# Substitutions in a minibinder against a ubiquitin-like domain-containing protein

The target is a ubiquitin-like domain-containing protein from Blepharisma stoltei.

Target sequence: MASVCFIFPNSSQKLEAEISGELTIRSVKQDLLSKRWPQDQISREKVDSLRFFCMGKELQDDQKLRDYSLPDTNVPIPIHVHIIKTSITRPESHGDGKWCCSCQMF

Starting binder: SKEEQFNLRELFSKYGIILRNWRDSDLREDASKDFGNTAKDAKSPKIRKIAAALKKELKNAKSAEEFADGFIAVMDKFGVKKPFLEFIDKYLN

Structure prediction before any mutation:
Amino acid sequence: MASVCFIFPNSSQKLEAEISGELTIRSVKQDLLSKRWPQDQISREKVDSLRFFCMGKELQDDQKLRDYSLPDTNVPIPIHVHIIKTSITRPESHGDGKWCCSCQMF
Amino acid sequence: SKEEQFNLRELFSKYGIILRNWRDSDLREDASKDFGNTAKDAKSPKIRKIAAALKKELKNAKSAEEFADGFIAVMDKFGVKKPFLEFIDKYLN
Repeated sequence: MASVCFIFPNSSQKLEAEISGELTIRSVKQDLLSKRWPQDQISREKVDSLRFFCMGKELQDDQKLRDYSLPDTNVPIPIHVHIIKTSITRPESHGDGKWCCSCQMF
Repeated sequence: SKEEQFNLRELFSKYGIILRNWRDSDLREDASKDFGNTAKDAKSPKIRKIAAALKKELKNAKSAEEFADGFIAVMDKFGVKKPFLEFIDKYLN
């Protein structure tokens, strides 16, 4: 178990959590979105993907938290969350609702 | 303090994020907002002053190198250059 603190953009509130180092980063992102998403953030339905940064490095989805060199202290490890939003475009979507393979069929 | 240690690591992490992703203006904008929030909300006056200075350095820097130089100067000014260089060596090499 690792004590982490998720730092979200545009929020003064931080989310502390205990995360198994055996979980993949992909699983941690899915858990954050499904179970722990802060109410003061954008709606989870508008989130295309998340980028995690820890100790200056981007965390890769297929790796585990324990695969990174993390501080071994009793202070929570900061994880910066960068939110990649879906295209915001559905208010005017009648005109462009069917473009190429990039159409965001969520 | 534990809170100051957390805040310094948070700020040092932003150095790595910004320098490794200098061309990503969204990440620089997020960092600028995070510095601003810390400058307003951190309990330590020292941390608030550091964050405010870093926000100004990020706003004014024209290149990753200018930002890196400005960041280090702020660390030196506030007496945290040694732990910052140790952070770079351990986590950002």

All structures and binding changes here are computed predictions, unconfirmed by measurement.

## Step 1: isoleucine 17 to leucine

How is this substitution in the binder's first helix expected to affect binding?

Result: Binding is likely impaired, so the starting design remains the incumbent, the best so far. Leucine still touches target Phe53 and His80 but loses Gly56, and binder Ser13 loses its hydrogen bonds to the target backbone. Isoleucine's branching close to the main chain may fit better here.

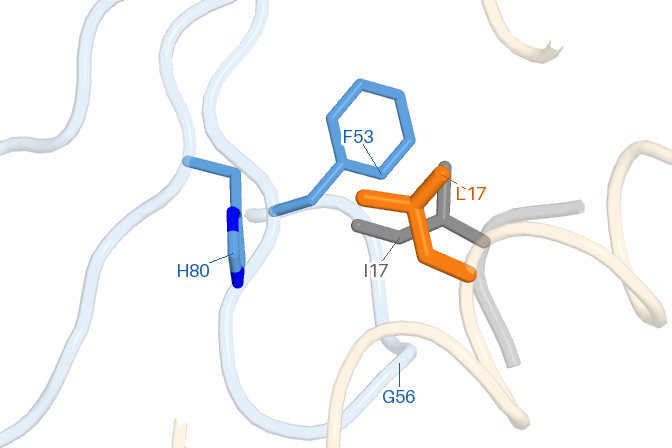
Isoleucine 17 to leucine, with the old side chain gray, the new one orange, and target Phe53, Gly56 and His80 blue. In every panel, a dashed line is a polar contact in that particular model; only those that persist from model to model count as bonds in the text.

## Step 2: isoleucine 17 to threonine, tyrosine 91 to phenylalanine

Does this pair help or hurt?

Result: It hurts predicted binding greatly, and no reliable complex emerges. Threonine puts a smaller, polar group where binder Ile17 meets target Phe53. Phenylalanine removes the hydroxyl from binder Tyr91, which lies against target Met55, Ser69, Leu70 and Pro71. Either could be responsible.

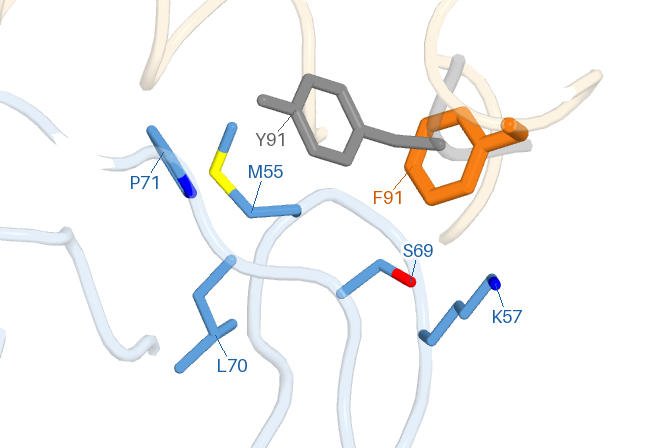
Tyrosine 91 to phenylalanine, overlaid on the incumbent's pose near target Met55, Lys57, Ser69, Leu70 and Pro71.

## Step 3: phenylalanine 87 to isoleucine

Is this substitution in the binder's fifth helix bad news?

Result: Yes, predicted binding weakens. Binder Phe87 rests on target Met55, whereas isoleucine finds no lasting contact. Binder Arg9 also loses Met55 and its hydrogen bond to target Thr73. The ring's reach probably helps enclose the methionine.

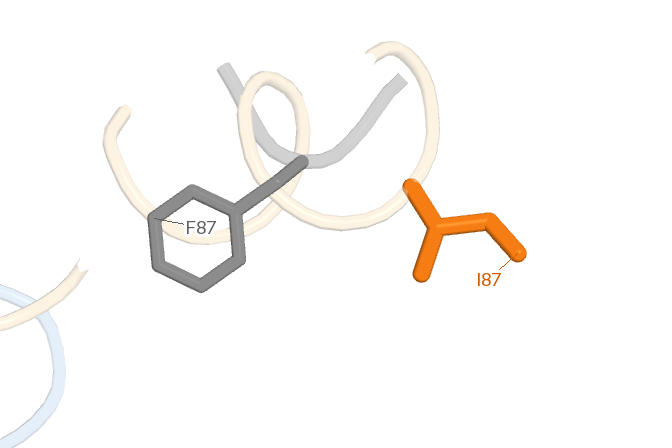
Phenylalanine 87 to isoleucine, with the old binder overlaid on the new pose and no target residue close enough to draw.

## Step 4: phenylalanine 6 to glutamate, leucine 27 to arginine

How do these substitutions alter the interaction?

Result: The predicted interaction is greatly diminished, with no dependable binding arrangement. In the incumbent, Phe6 sits among target Cys5, Lys14, Val75, Pro76 and Pro78, while binder Leu27 covers target Phe53 and His82. Burying charge at either site is plausibly costly, though their effects cannot be separated.

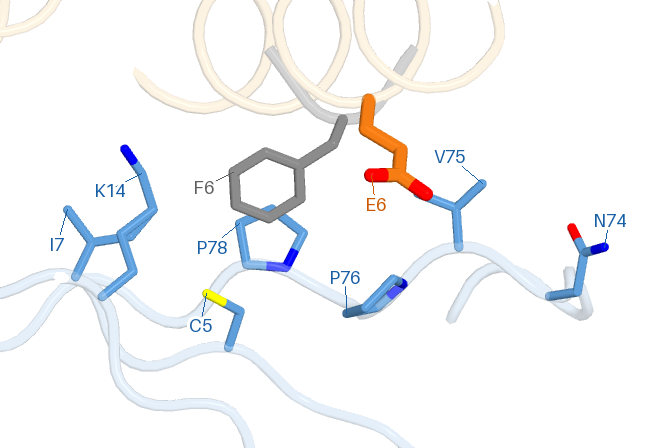
Phenylalanine 6 to glutamate, overlaid on the incumbent's pose near target Cys5, Ile7, Val75 and Pro78.

## Step 5: aspartate 34 to tyrosine, leucine 92 to tyrosine

How should these two tyrosines compare with the incumbent?

Result: Binding is likely impaired. Binder Asp34 only grazes the target, whereas Tyr34 lies against target Ile7, Pro9 and His80 and forms a backbone hydrogen bond with Pro9. However, binder position 92 loses target Gly56, and binder Arg9 loses target Pro71 and Thr73. The losses apparently outweigh the gains.

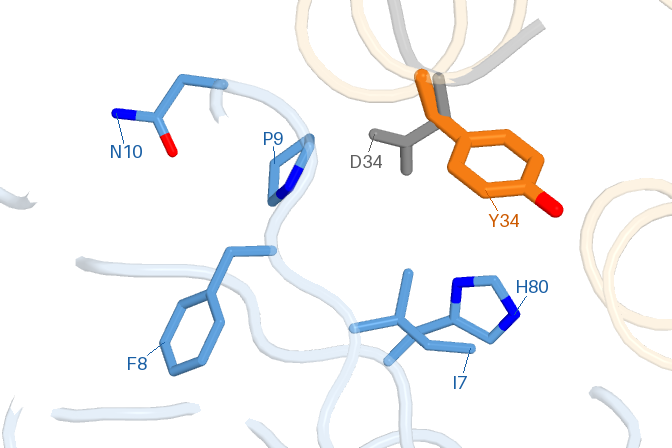
Aspartate 34 to tyrosine beside target Ile7, Phe8, Pro9, Asn10 and His80.

## Step 6: lysine 33 to threonine, tyrosine 91 to leucine

Do these smaller side chains help or hurt?

Result: They hurt predicted binding severely, leaving the binder's placement uncertain. Binder Lys33 only brushes target Asn10, while binder Tyr91 spans target Met55 and the Ser69 to Pro71 loop. Losing that broad ring is the likelier cause, but it is not tested alone.

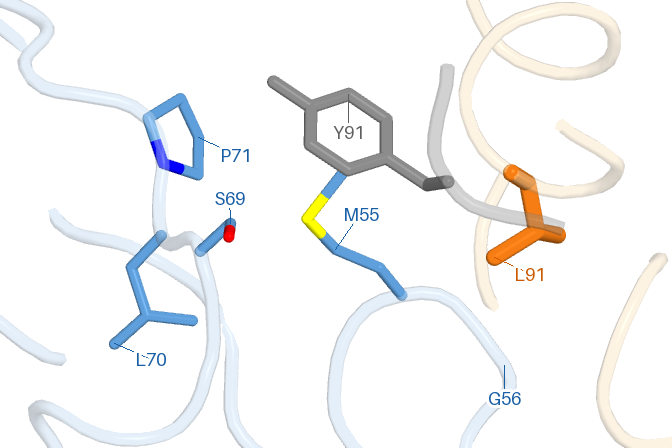
Tyrosine 91 to leucine beside target Met55, Gly56, Ser69, Leu70 and Pro71.

## Step 7: phenylalanine 6 to arginine

Is arginine here bad news for binding?

Result: Yes, predicted binding falls sharply. Binder Arg6 forms a salt bridge with target Glu16 but gives up the ring's packing around target Cys5, Val75 and Pro78. An ion pair seems a poor exchange for that nonpolar contact.

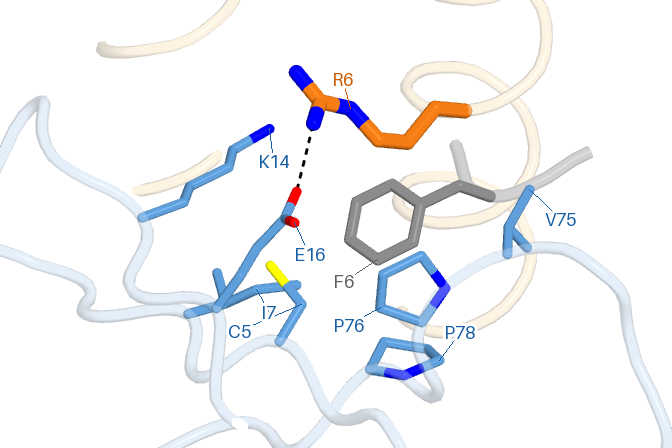
Phenylalanine 6 to arginine beside target Cys5, Glu16, Val75 and Pro78.

## Step 8: phenylalanine 6 to leucine

What does leucine at this position do to the interaction?

Result: The modelled interaction is greatly diminished, and no convincing complex forms. Leucine is hydrophobic too, so the target patch around Cys5, Val75 and Pro78 appears to need the size or flatness of a ring as well.

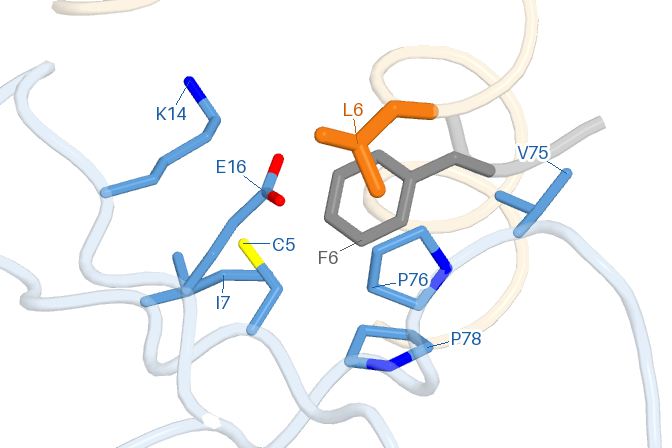
Phenylalanine 6 to leucine beside target Cys5, Ile7, Val75 and Pro78.

## Step 9: glutamate 10 to lysine, glycine 16 to leucine

What is expected of this pair in the first helix?

Result: Binding is likely much impaired, with no trustworthy placement. Lysine reverses the binder's charge beside target Ile7 and near target Lys14, while leucine adds bulk by target Gly56. Repulsion or crowding could explain the loss.

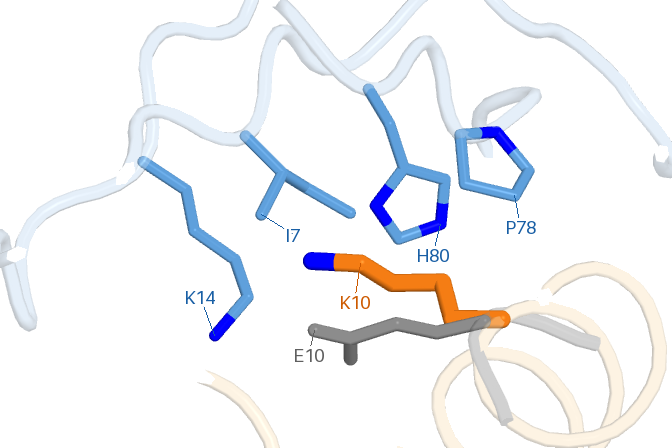
Glutamate 10 to lysine, overlaid on the incumbent's pose near target Ile7, Lys14, Pro78 and His80.

## Step 10: isoleucine 17 to threonine, aspartate 34 to glutamate

Does this combination hurt or help?

Result: It hurts predicted binding badly, and the complex is unresolved. Glutamate lengthens a side chain that only skims target Phe8, Pro9 and His80. Threonine, shared with step 2, is the stronger suspect because it offers less nonpolar surface to target Phe53, but neither step isolates it.

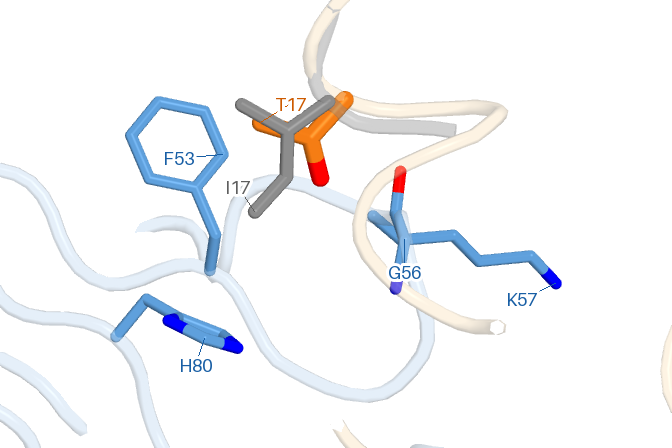
Isoleucine 17 to threonine, overlaid on the incumbent's pose near target Phe53, Gly56, Lys57 and His80.

## Step 11: glutamine 5 to leucine

Is leucine here bad news for the binder?

Result: No, predicted binding improves greatly, and this design becomes the incumbent. Glutamine grazes target Thr73 and Val75, and leucine only Val75, so direct contact explains little. Elsewhere, binder Arg9 and Glu10 gain packing against target Pro78, and binder Asn37 reaches target Ser12. Leucine favors helices and may steady the first helix against the target.

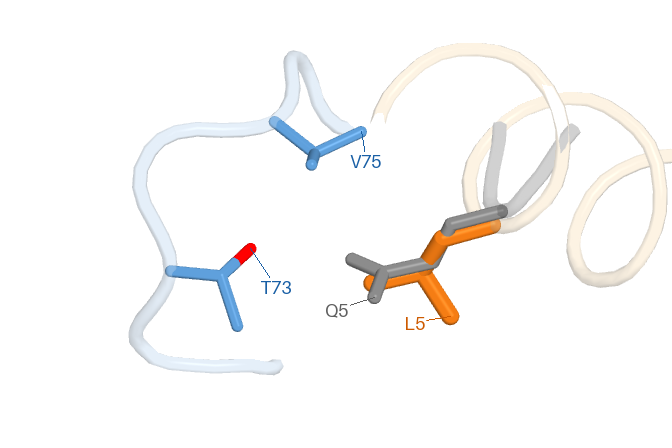
Glutamine 5 to leucine beside target Thr73 and Val75.

## Step 12: lysine 33 to leucine, proline 45 to lysine

With binder Leu5 carried forward, how does this pair alter the interaction?

Result: The computed interaction is greatly diminished, without a credible bound structure. In the new incumbent, Lys33 touches target Pro9 and hydrogen-bonds to target Asn10, a bond leucine's side chain cannot make. Binder Pro45, in the third helix, has no stable target contact, though replacing it might affect the fold.

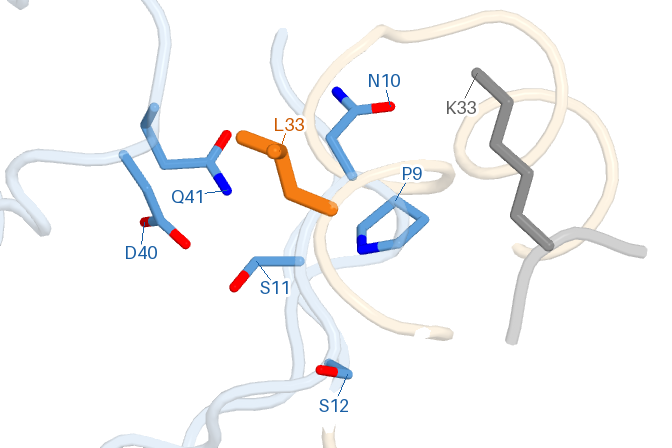
Lysine 33 to leucine, overlaid on the incumbent's pose near target Pro9, Asn10, Ser11 and Ser12.

## Step 13: arginine 9 to glutamine, proline 45 to lysine

How should this design fare against the incumbent?

Result: Binding is likely impaired. Binder Arg9 lies along target Met55, Pro71 and Pro78 and hydrogen-bonds to Thr73, while the shorter glutamine makes only glancing contacts. Binder position 45 engages the target in neither design, which points toward the lost arginine without proving it.

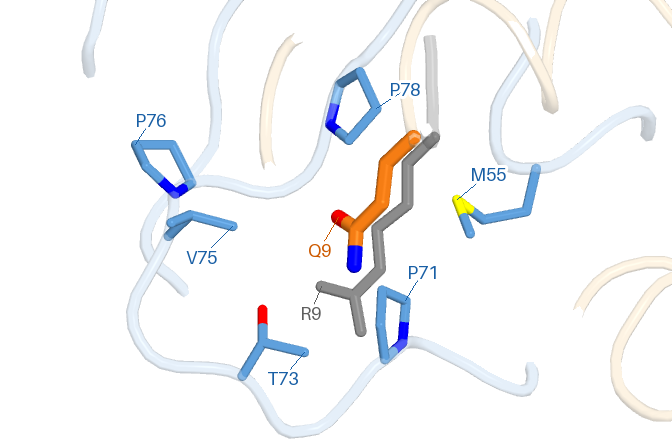
Arginine 9 to glutamine beside target Met55, Pro71, Thr73 and Pro78.

## Step 14: phenylalanine 6 to methionine, leucine 27 to phenylalanine

Do these hydrophobic exchanges help or hurt?

Result: They hurt predicted binding greatly, and the binder finds no clear position. Methionine removes the ring facing target Cys5, Ile7 and Pro78, echoing earlier losses at binder position 6. Added bulk against target Phe53 and His82 may also contribute.

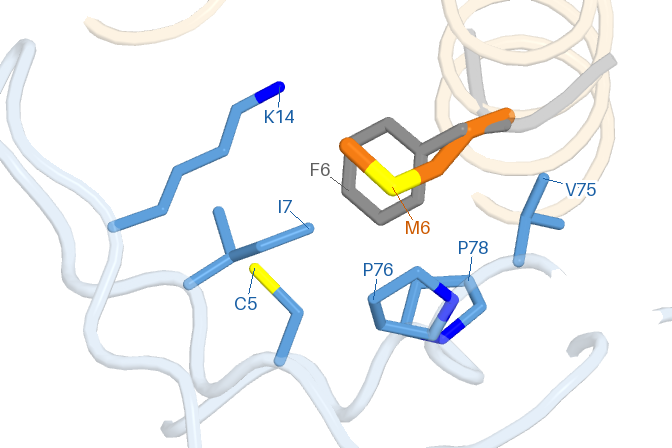
Phenylalanine 6 to methionine beside target Cys5, Ile7, Val75 and Pro78.

## Step 15: lysine 14 to tryptophan, glycine 16 to asparagine

Is this pair bad news for binding?

Result: No, predicted binding improves, and both substitutions join Leu5 in the incumbent. Binder Trp14 keeps lysine's packing against target His80 and adds a hydrogen bond to it. Where glycine hardly reaches target Gly56, binder Asn16 rests on it and bonds to its backbone, while binder Arg20 loses its own bond there. Both new residues combine packing with polar contact, so neither earns sole credit.

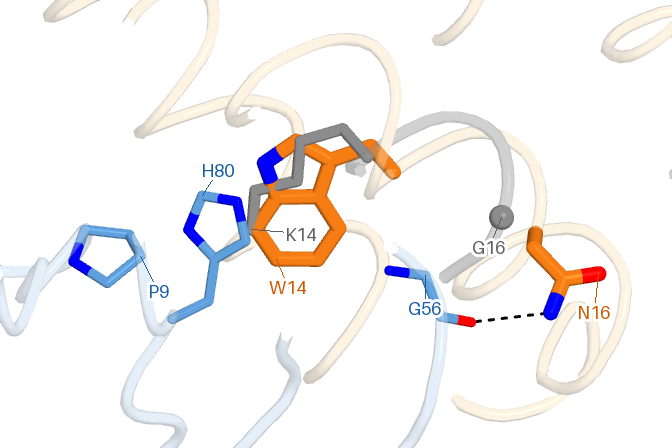
Lysine 14 to tryptophan and glycine 16 to asparagine beside target Pro9, Gly56 and His80.

## Step 16: glutamate 10 to valine

How does valine here alter the interaction?

Result: The predicted interaction is about unaltered, and the incumbent keeps Glu10. Valine preserves packing against target Ile7, Pro78 and His80. A backbone hydrogen bond to His80 disappears, while binder Asp34 gains a bond to that histidine. The negative charge seems dispensable.

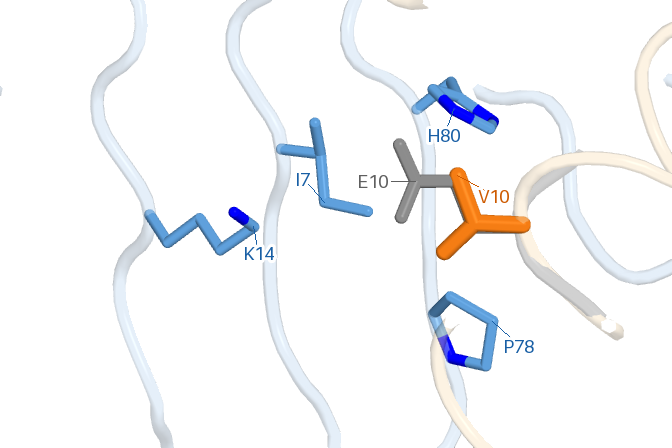
Glutamate 10 to valine beside target Ile7, Lys14, Pro78 and His80.

## What this target wants from a binder

The best design combines glutamine 5 to leucine, lysine 14 to tryptophan and glycine 16 to asparagine. It is predicted to bind far better than the start, with a confidently modelled interface.

Final binder: SKEELFNLRELFSWYNIILRNWRDSDLREDASKDFGNTAKDAKSPKIRKIAAALKKELKNAKSAEEFADGFIAVMDKFGVKKPFLEFIDKYLN

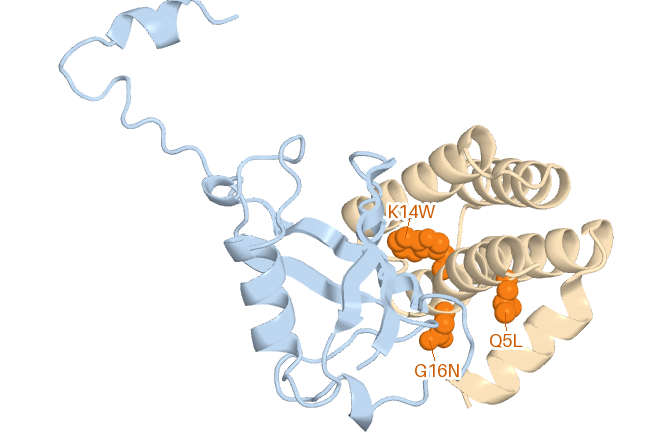
The final complex, with the target pale blue, the binder pale orange and the substituted side chains as orange spheres.

The predictions favor a first helix with aromatic Phe6 on the target's Cys5, Ile7, Val75 and Pro78 patch, long Arg9 reaching target Thr73, and branched, nonpolar Ile17 on target Phe53. They also favor the binder's Phe87 and Tyr91 rings around target Met55. Binder Leu27 covers target Phe53 and His82, though it and Tyr91 are changed only in paired substitutions.

The predicted gains come from leucine at binder position 5, on the rim, and from Trp14 and Asn16 together, which hydrogen-bond to target His80 and Gly56. Binder position 10 accepts glutamate or valine. The predictions disfavor replacing the rings at binder positions 6 and 87 or reshaping Ile17, even with the hydrophobic residues tried, and they caution against gaining new contacts at the cost of established packing.